Side-chain changes in a minibinder for a STAS/SEC14 domain-containing protein

The target is a STAS/SEC14 domain-containing protein: MLIQKIPGKMASTWEEDSKAVLDTWETYDVSLDEFKDAILNKGINFIQGRGAVAWIVDSTKAKGVFSQEIQDFIGSDIFPAFVNNGIKYFITIKPEVANLTSLTVSNYAAKAGPAGMKLVDVKSVADAKMWLRENADKK

The starting minibinder is: EPPWAADVREFVARQPESVVRFYLRWLANRIAKLRREGREEGRQELREVEGMEREMKRLFRERFGGNL

Predicted structure:
Amino acid sequence: MLIQKIPGKMASTWEEDSKAVLDTWETYDVSLDEFKDAILNKGINFIQGRGAVAWIVDSTKAKGVFSQEIQDFIGSDIFPAFVNNGIKYFITIKPEVANLTSLTVSNYAAKAGPAGMKLVDVKSVADAKMWLRENADKK
Amino acid sequence: EPPWAADVREFVARQPESVVRFYLRWLANRIAKLRREGREEGRQELREVEGMEREMKRLFRERFGGNL
């Protein structure tokens, strides 16, 4: 179920079977205002009352990098908002090839543990959902 | 050339100085952590990030002329 879309850049979908948001990135080259709107105004608002437990970030085909401002904002605002709204698992799927996009993902993902979420790194969306089926609800 | 090389060239060519400095700091910190831990599973990543840092520093100096 589509939550929101930044045309040509990313989309967020609700994965009911896993009680998870799935962000699928095409490019990380977004403004802070676009990013705030997509994640806070639309993503967090959408999950109210839905029992969300995880946020899955699929970067397998992603390009570009987040600005420093966005990286800082993830730590200061996004991840606290996730935790305050019941998100326990932050699940990343990195690009297959080591590149600058994978550094962008590694930088913000490293903030998940300190924010109070369990960081999980998997190879695919199917693996993310399988991991949640086996490991969520016990924690 | 390494698969990251074209990406690093485009990044340093297109991004503001402050953004390139941010990722250079991140690379330096990551390298220090991987060296401290010394794990076998981190050895390939260490080689890759050391190469990225080296090339990004070279291109930074070429484009911006400033100290790191």
């Amino acid at each position: 179920m589509l939550i929101q879309k930044i045309p040509g850049k990313m989309a967020s979908t609700w994965e009911e079977d896993s009680k998870a948001v799935l962000d699928t990135w095409e490019t990380y080259d977004v403004s802070l205002d676009e990013f705030k709107d997509a994640i806070l105004n639309k993503g967090i608002n959408f999950i109210q009352g839905r029992g969300a437990v995880a946020w899955i970030v699929d970067s397998t085909k992603a390009k570009g990098v987040f600005s420093q401002e966005i990286q800082d904002f993830i730590g200061s605002d996004i991840f606290p908002a996730f935790v305050n709204n019941g998100i326990k698992y932050f699940i990343t799927i990195k690009p297959e090839v080591a590149n600058l996009t994978s550094l962008t993902v590694s930088n913000y993902a490293a903030k998940a543990g300190p924010a109070g979420m369990k960081l999980v790194d998997v190879k695919s969306v199917a693996d993310a959902k399988m991991w949640l089926r086996e490991n969520a609800d016990k924690k | 050339e390494p698969p990251w090389a074209a990406d690093v060239r485009e990044f340093v060519a297109r991004q503001p100085e402050s953004v390139v400095r941010f990722y250079l700091r991140w690379l330096a910190n990551r390298i220090a952590k991987l060296r401290r831990e010394g794990r076998e599973e981190g050895r390939q990543e260490l080689r890759e990030v050391e190469g990225m840092e080296r090339e990004m520093k070279r291109l930074f100096r070429e484009r911006f002329g400033g100290n790191l």

All structures and outcomes here are computed predictions, not measurements.

What happens to binding when the binder's first helix changes aspartate 7 to proline and valine 8 to alanine?

Prediction: It likely goes down. Neither this candidate nor the starting design can be placed reliably on the target, so contacts cannot explain the drop. The start remains the reference, the best design so far, on which each candidate is built and against which it is judged.

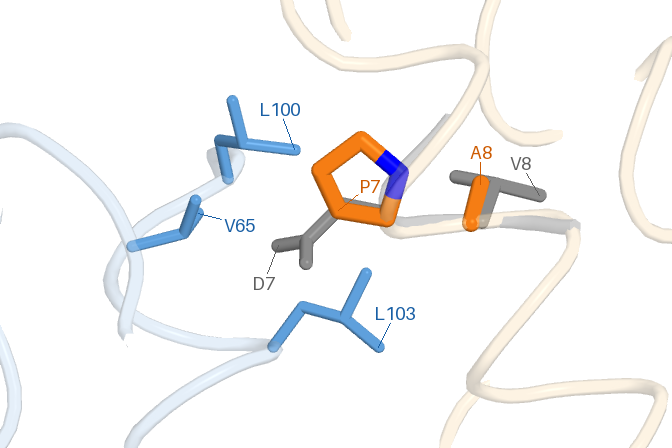
Aspartate 7 to proline and valine 8 to alanine, with the old binder laid onto the new pose, old side chains gray, new ones orange, and target Val65, Leu100 and Leu103 blue. These views use one predicted model apiece and draw its polar contacts as dashes; the discussion ignores those that don't recur across predictions.

If we change arginine 25 to histidine in the second helix, would you expect a stronger or weaker binder?

Prediction: Neither; comparable to before. The binder's position on the target is still uncertain, and the reference keeps Arg25.

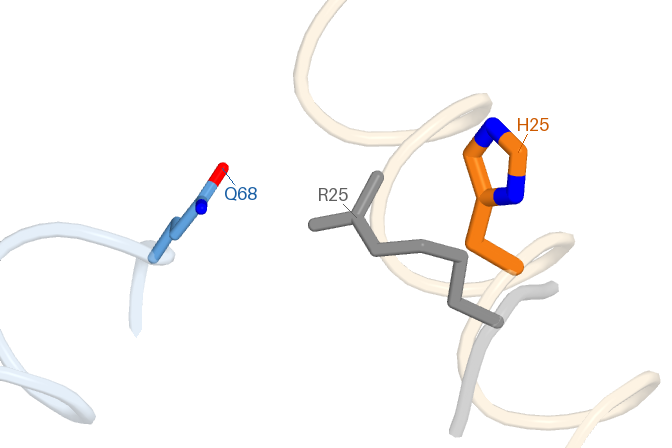
Arginine 25 to histidine, with target Gln68.

Does tyrosine 23 to glutamine, in the same helix, make a better or a worse binder?

Prediction: A worse binder. An aromatic ring gives way to a smaller polar side chain, but without a trustworthy pose no lost contact can be named. Tyr23 stays.

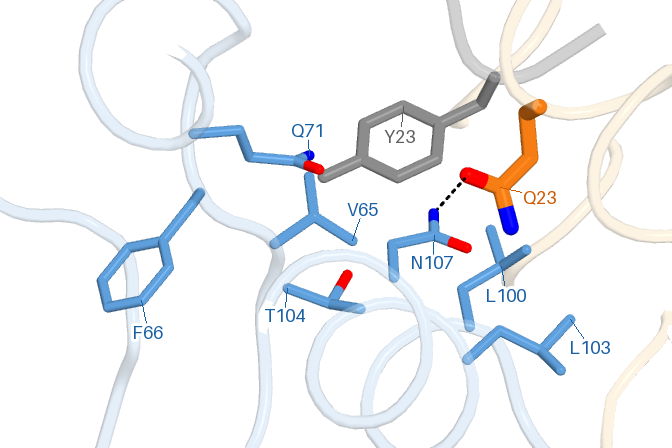
Tyrosine 23 to glutamine, with target residues including Val65, Phe66, Gln71 and Thr104.

What happens to binding with phenylalanine 22 to leucine and leucine 27 to tyrosine, both in the second helix?

Prediction: It likely goes down. The modelled complex remains too uncertain to say why, and neither mutation is kept.

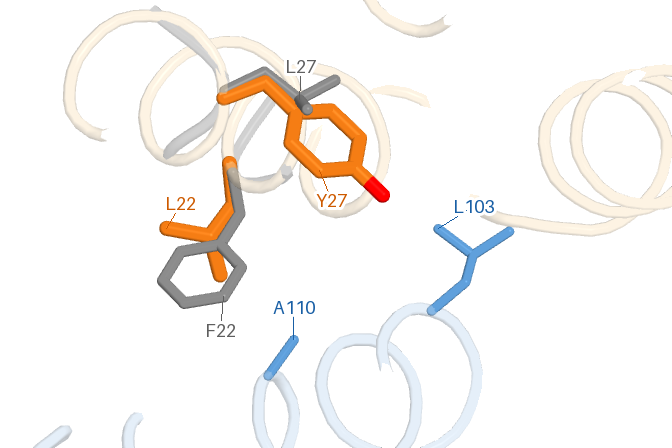
Phenylalanine 22 to leucine and leucine 27 to tyrosine, with the old binder laid onto the new pose and target Leu103 and Ala110 drawn.

If we change tryptophan 26 to leucine in the second helix, is the result stronger or weaker?

Prediction: Much stronger. The binder now takes a well-defined position, with its Leu26 resting against target Leu103 and Asn107. Tryptophan's double ring may have been too bulky to let the helix settle there, while leucine offers a more compact nonpolar surface. This candidate becomes the reference.

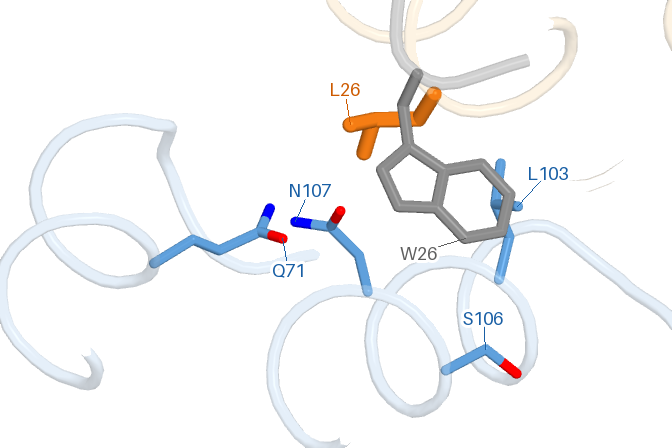
Tryptophan 26 to leucine, with target Gln71, Leu103, Ser106 and Asn107.

Does aspartate 7 to proline, on its own, turn this reference into a better or a worse binder?

Prediction: A far worse binder. Binder Asp7 hydrogen-bonds to the backbone of target Leu100, whereas proline makes no lasting contact. The binder's Pro3, Trp4 and Met56 also come away from target Val97, Asn99 and Leu100, respectively. Proline lacks a backbone NH and may distort the first helix, which would explain the wider losses. Asp7 stays.

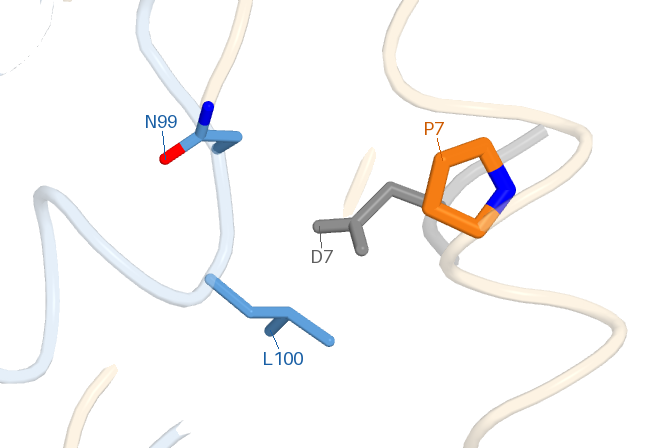
Aspartate 7 to proline, with target Asn99 and Leu100.

What happens to binding if we instead change aspartate 7 to threonine?

Prediction: It likely goes down. The hydrogen bond to the backbone of target Leu100 disappears, and no steady contact replaces it. Threonine is polar, but its short, branched side chain probably cannot reach this part of the target. The reference is unchanged.

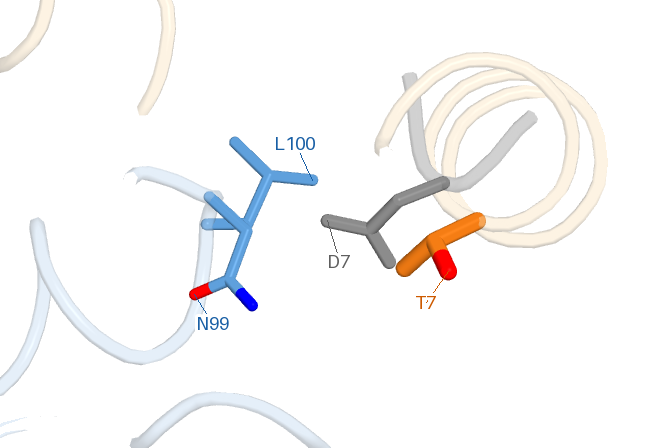
Aspartate 7 to threonine, with target Asn99 and Leu100.

If we change proline 3 to tryptophan and methionine 56 to arginine, would you expect stronger or weaker binding?

Prediction: Much weaker. In the reference, Pro3 in the binder's opening loop lies against target Val97, and Met56 in its third helix meets target Leu100. With both mutated, the binder has no reliable placement. Added bulk or charge could upset these nonpolar contacts, though the pair cannot tell us which. Both are dropped.

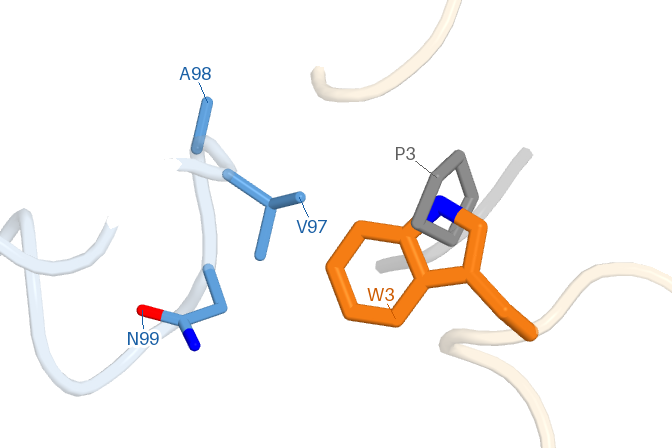
Proline 3 to tryptophan, with target Val97, Ala98 and Asn99.

Do tyrosine 23 to alanine and lysine 33 to leucine, in the second helix, make a better or a worse binder?

Prediction: A far worse binder. Binder Tyr23 presses on target Val65 and hydrogen-bonds to target Gln71, Thr104 and the Phe66 backbone. Alanine keeps none of this. Binder Trp4 also leaves target Asn99, and new contacts with target Ser67 and Gln68 do not compensate. Position 33 has no steady contact either way, so losing the tyrosine is the likelier cause, though it is not isolated. Neither mutation is kept.

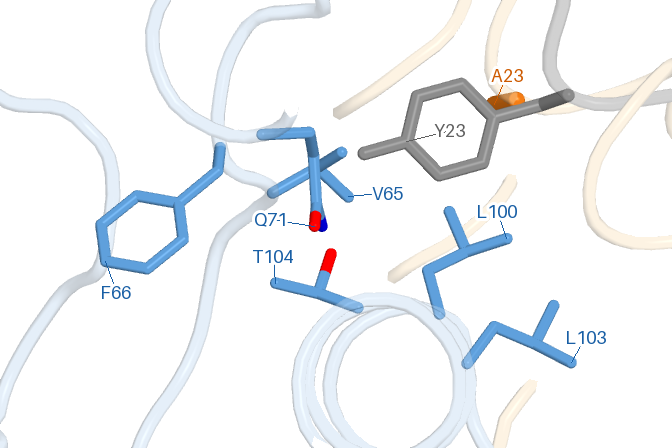
Tyrosine 23 to alanine, with target residues including Val65, Phe66, Gln71 and Thr104.

What happens to binding with phenylalanine 11 to leucine in the first helix and leucine 27 to valine in the second?

Prediction: It likely goes down. Binder position 11 still touches target Val65 and Leu100. However, binder Leu27 sat against target Leu103, and valine only grazes that residue and target Leu100. Other contacts shift both ways, with binder Leu26 losing target Leu103. The smaller side chains may underfill this nonpolar patch, and the reference stands.

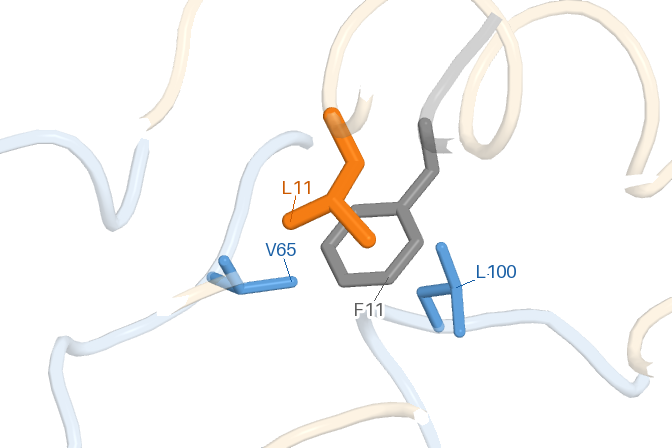
Phenylalanine 11 to leucine, with target Val65 and Leu100.

If we change aspartate 7 to glutamine, is the result stronger or weaker?

Prediction: Stronger. Glutamine keeps the hydrogen bond to the backbone of target Leu100, adds one to target Thr101, and lies against target Asn99 and Leu100. It is longer than aspartate, and its neutral amide can both donate and accept hydrogen bonds, which plausibly suits this spot where a target loop enters a helix. Gln7 joins Leu26 in the reference.

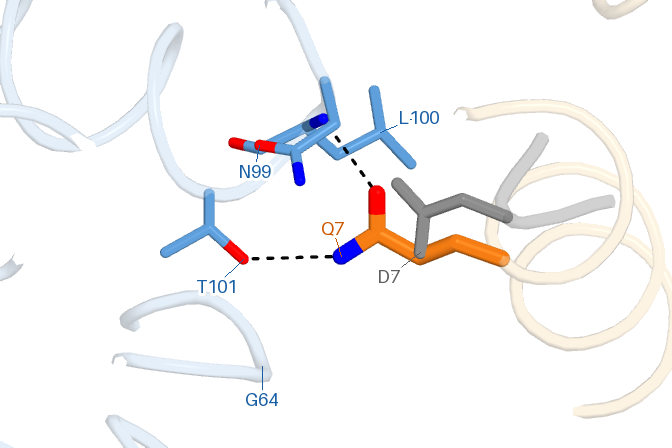
Aspartate 7 to glutamine, with target Gly64, Asn99, Leu100 and Thr101.

Do glutamine 7 to glutamate and leucine 26 to isoleucine make a better or a worse binder?

Prediction: A far worse binder. Binder Glu7 holds on to target Leu100 but loses Asn99 and the hydrogen bond to Thr101, perhaps because a carboxylate cannot act as a donor. Binder Ile26 has the same partners as leucine, and binder Met52 gains target Leu103. The lost contacts point to position 7, but isoleucine's different branching could also matter. Both are discarded.

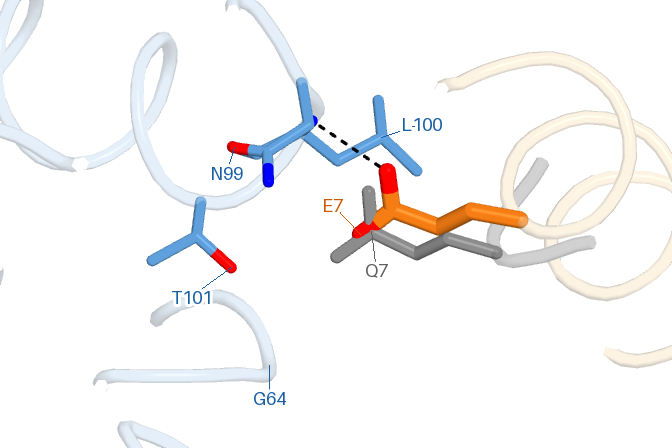
Glutamine 7 to glutamate, with target Gly64, Asn99, Leu100 and Thr101.

What happens to binding with glutamate 45 to leucine in the third helix?

Prediction: It likely goes down sharply. Glutamate only brushes target Ala98, while leucine settles against target Val97 and Ala98. Other contacts appear too, but binder Pro3 loses target Val97, and binder Trp4 and Gln7 lose target Asn99. Leucine may draw this target loop away from its existing partners, so extra nonpolar contact seems to come at a price. Glu45 stays.

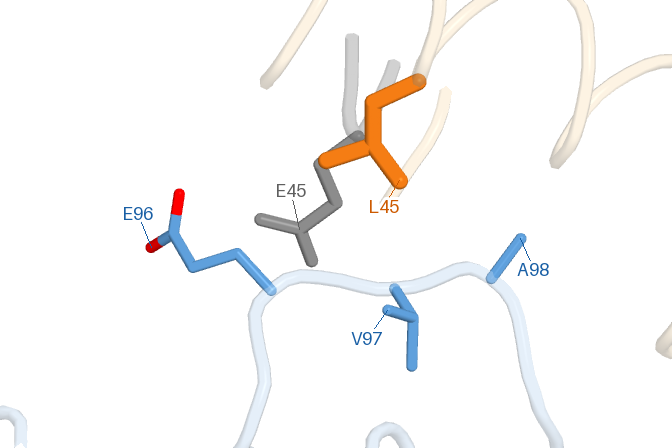
Glutamate 45 to leucine, with target Glu96, Val97 and Ala98.

If we change valine 19 to glutamate and glutamate 48 to aspartate, would you expect a stronger or weaker binder?

Prediction: Stronger. In the binder's second helix, Val19 had no lasting partner, but Glu19 reaches target Ser67 and hydrogen-bonds to the backbone of target Gln68. A carboxylate often suits the exposed NH groups at such a helix start. In the binder's third helix, Asp48 touches target Ala98 just as glutamate did. Glu19 offers the visible explanation, though neither mutation is tested alone. Both enter the reference.

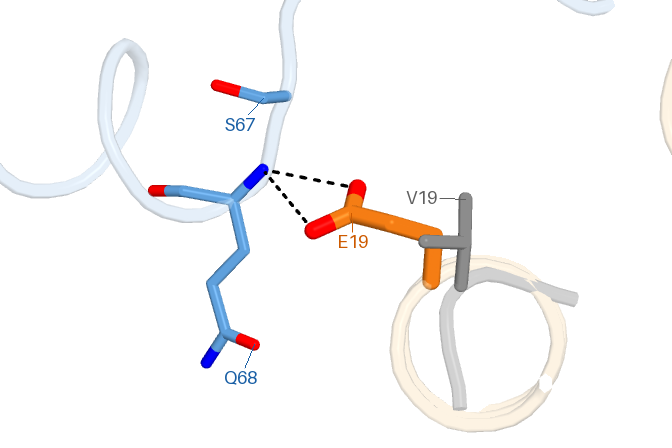
Valine 19 to glutamate, with target Ser67 and Gln68.

Do tryptophan 4 to valine and glutamine 7 to leucine, in the first helix, make a better or a worse binder?

Prediction: A far worse binder. Binder Trp4 leaned on target Asn99, whereas valine merely skims target Ala98. Leucine's side chain cannot form glutamine's hydrogen bonds and finds no steady contact, and binder Pro3 slips off target Val97. Together the mutations seem to loosen the hold on this loop, and neither is kept.

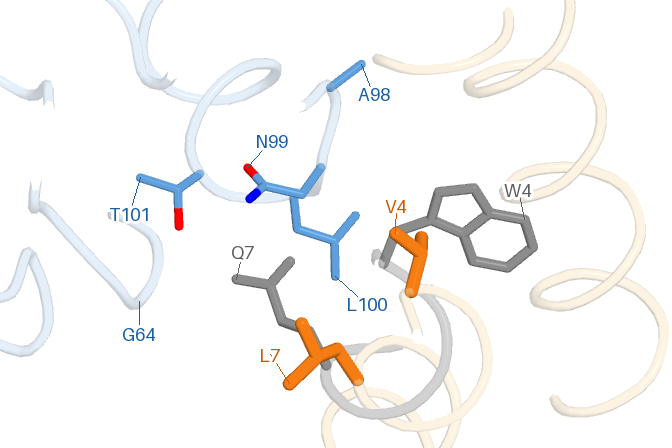
Glutamine 7 to leucine and tryptophan 4 to valine, with target Gly64, Ala98, Asn99, Leu100 and Thr101.

What happens to binding with phenylalanine 11 to tyrosine?

Prediction: It likely stays put. Either ring covers target Val65 and Leu100, and the added hydroxyl forms no hydrogen bond with the target. Binder Tyr23 picks up target Leu103 without evident benefit. The reference keeps Phe11.

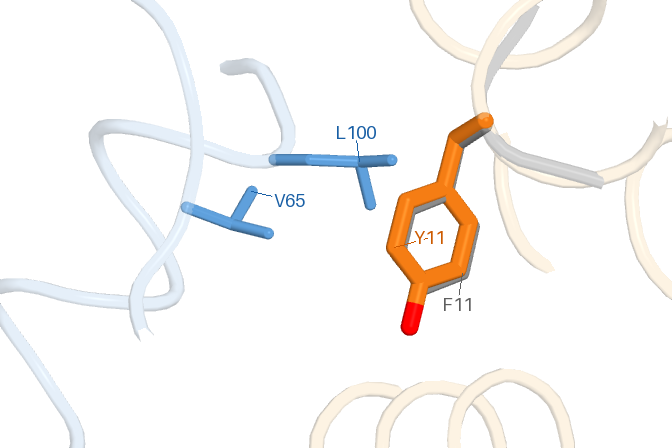
Phenylalanine 11 to tyrosine, with target Val65 and Leu100.

If we change leucine 26 to glutamine and arginine 30 to leucine in the second helix, is the result stronger or weaker?

Prediction: Weaker. Binder Gln26 retains target Leu103 and Asn107 and adds a hydrogen bond to the latter. Binder Leu30 removes a positive charge near target Lys94 and still touches target Leu103, but loses Ser106. That loss, or the cost of burying a polar amide, may outweigh the apparent gains. Both mutations are dropped.

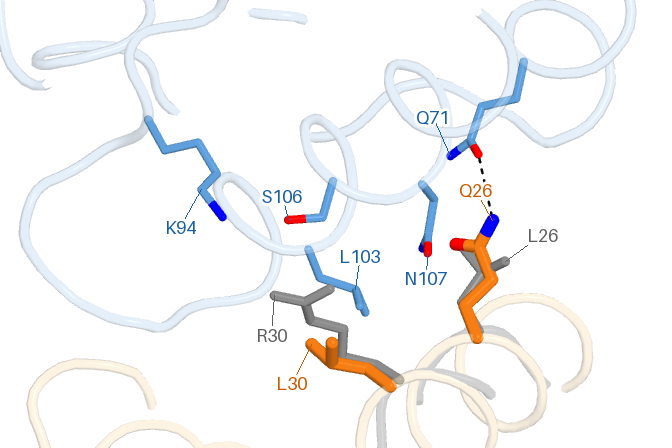
Leucine 26 to glutamine and arginine 30 to leucine, with target Gln71, Lys94, Leu103, Ser106 and Asn107.

Do glutamine 7 to histidine and phenylalanine 22 to glutamine make a better or a worse binder?

Prediction: A far worse binder. Binder His7 touches target Gly64 and Leu100 but gives up target Asn99 and glutamine's hydrogen bonds, perhaps because its rigid ring cannot match the amide's geometry. Binder Phe22 spanned target Gln68 and Gln71, while Gln22 reaches only Gln68. Either loss could contribute, and neither mutation is kept.

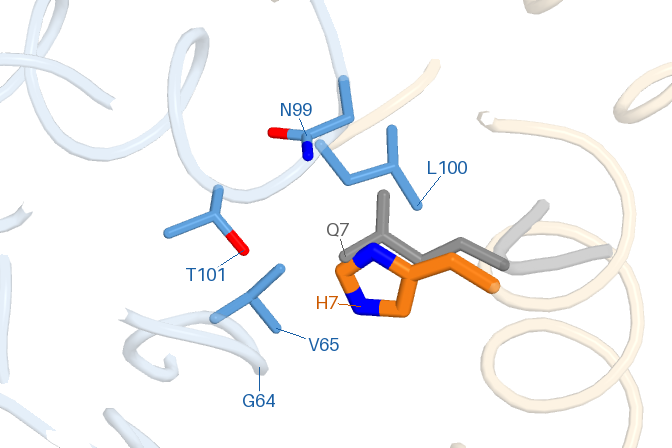
Glutamine 7 to histidine, with target Gly64, Val65, Asn99, Leu100 and Thr101.

What happens to binding with arginine 30 to lysine?

Prediction: It likely stays put. Lysine still rests on target Leu103 and trades arginine's packing against target Ser106 for a hydrogen bond. Its positive charge remains near target Lys94, so the two long, basic side chains appear to do much the same job. The reference keeps Arg30.

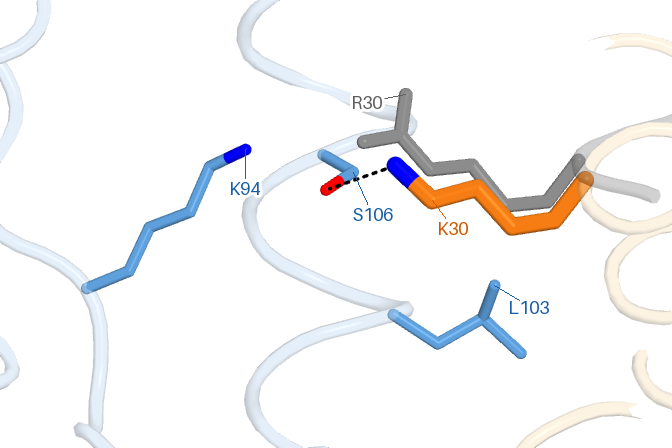
Arginine 30 to lysine, with target Lys94, Leu103 and Ser106.

The best design overall carries aspartate 7 to glutamine, valine 19 to glutamate, tryptophan 26 to leucine and glutamate 48 to aspartate. It has a confidently modelled interface and is predicted to bind far better than the start: EPPWAAQVREFVARQPESEVRFYLRLLANRIAKLRREGREEGRQELRDVEGMEREMKRLFRERFGGNL

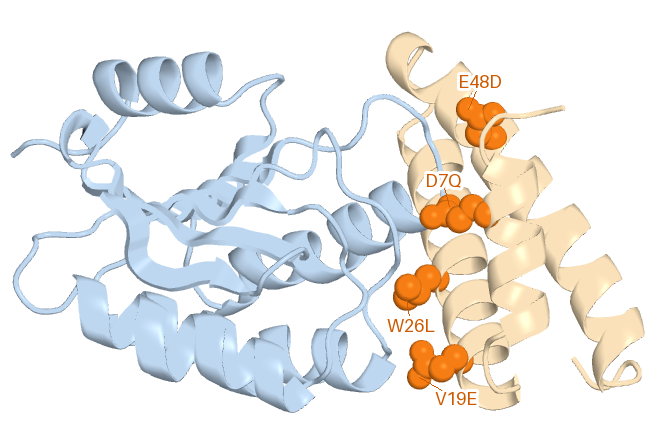
The final complex, with the target pale blue, the binder pale orange and the side chains that differ from the start as orange spheres.

The predictions favor a close nonpolar fit around target Leu100 and Leu103, supplied by binder Val8, Phe11, Leu26, Leu27, Met52 and Met56. Leucine does best at 26, though isoleucine and glutamine are tried there only alongside other mutations. Position 11 accepts phenylalanine or tyrosine, and position 30 accepts arginine or lysine. Around that core the predictions favor hydrogen bonds to the target backbone, from glutamine at 7, tyrosine at 23 and probably glutamate at 19. Binder Pro3, Trp4 and Asp48 hold the target loop from Val97 to Asn99, while binder Phe22 covers target Gln68 and Gln71. The predictions argue against tryptophan at 26, proline or threonine at 7 and leucine at 45, and every candidate that replaces Gln7 or Tyr23 is expected to bind less well.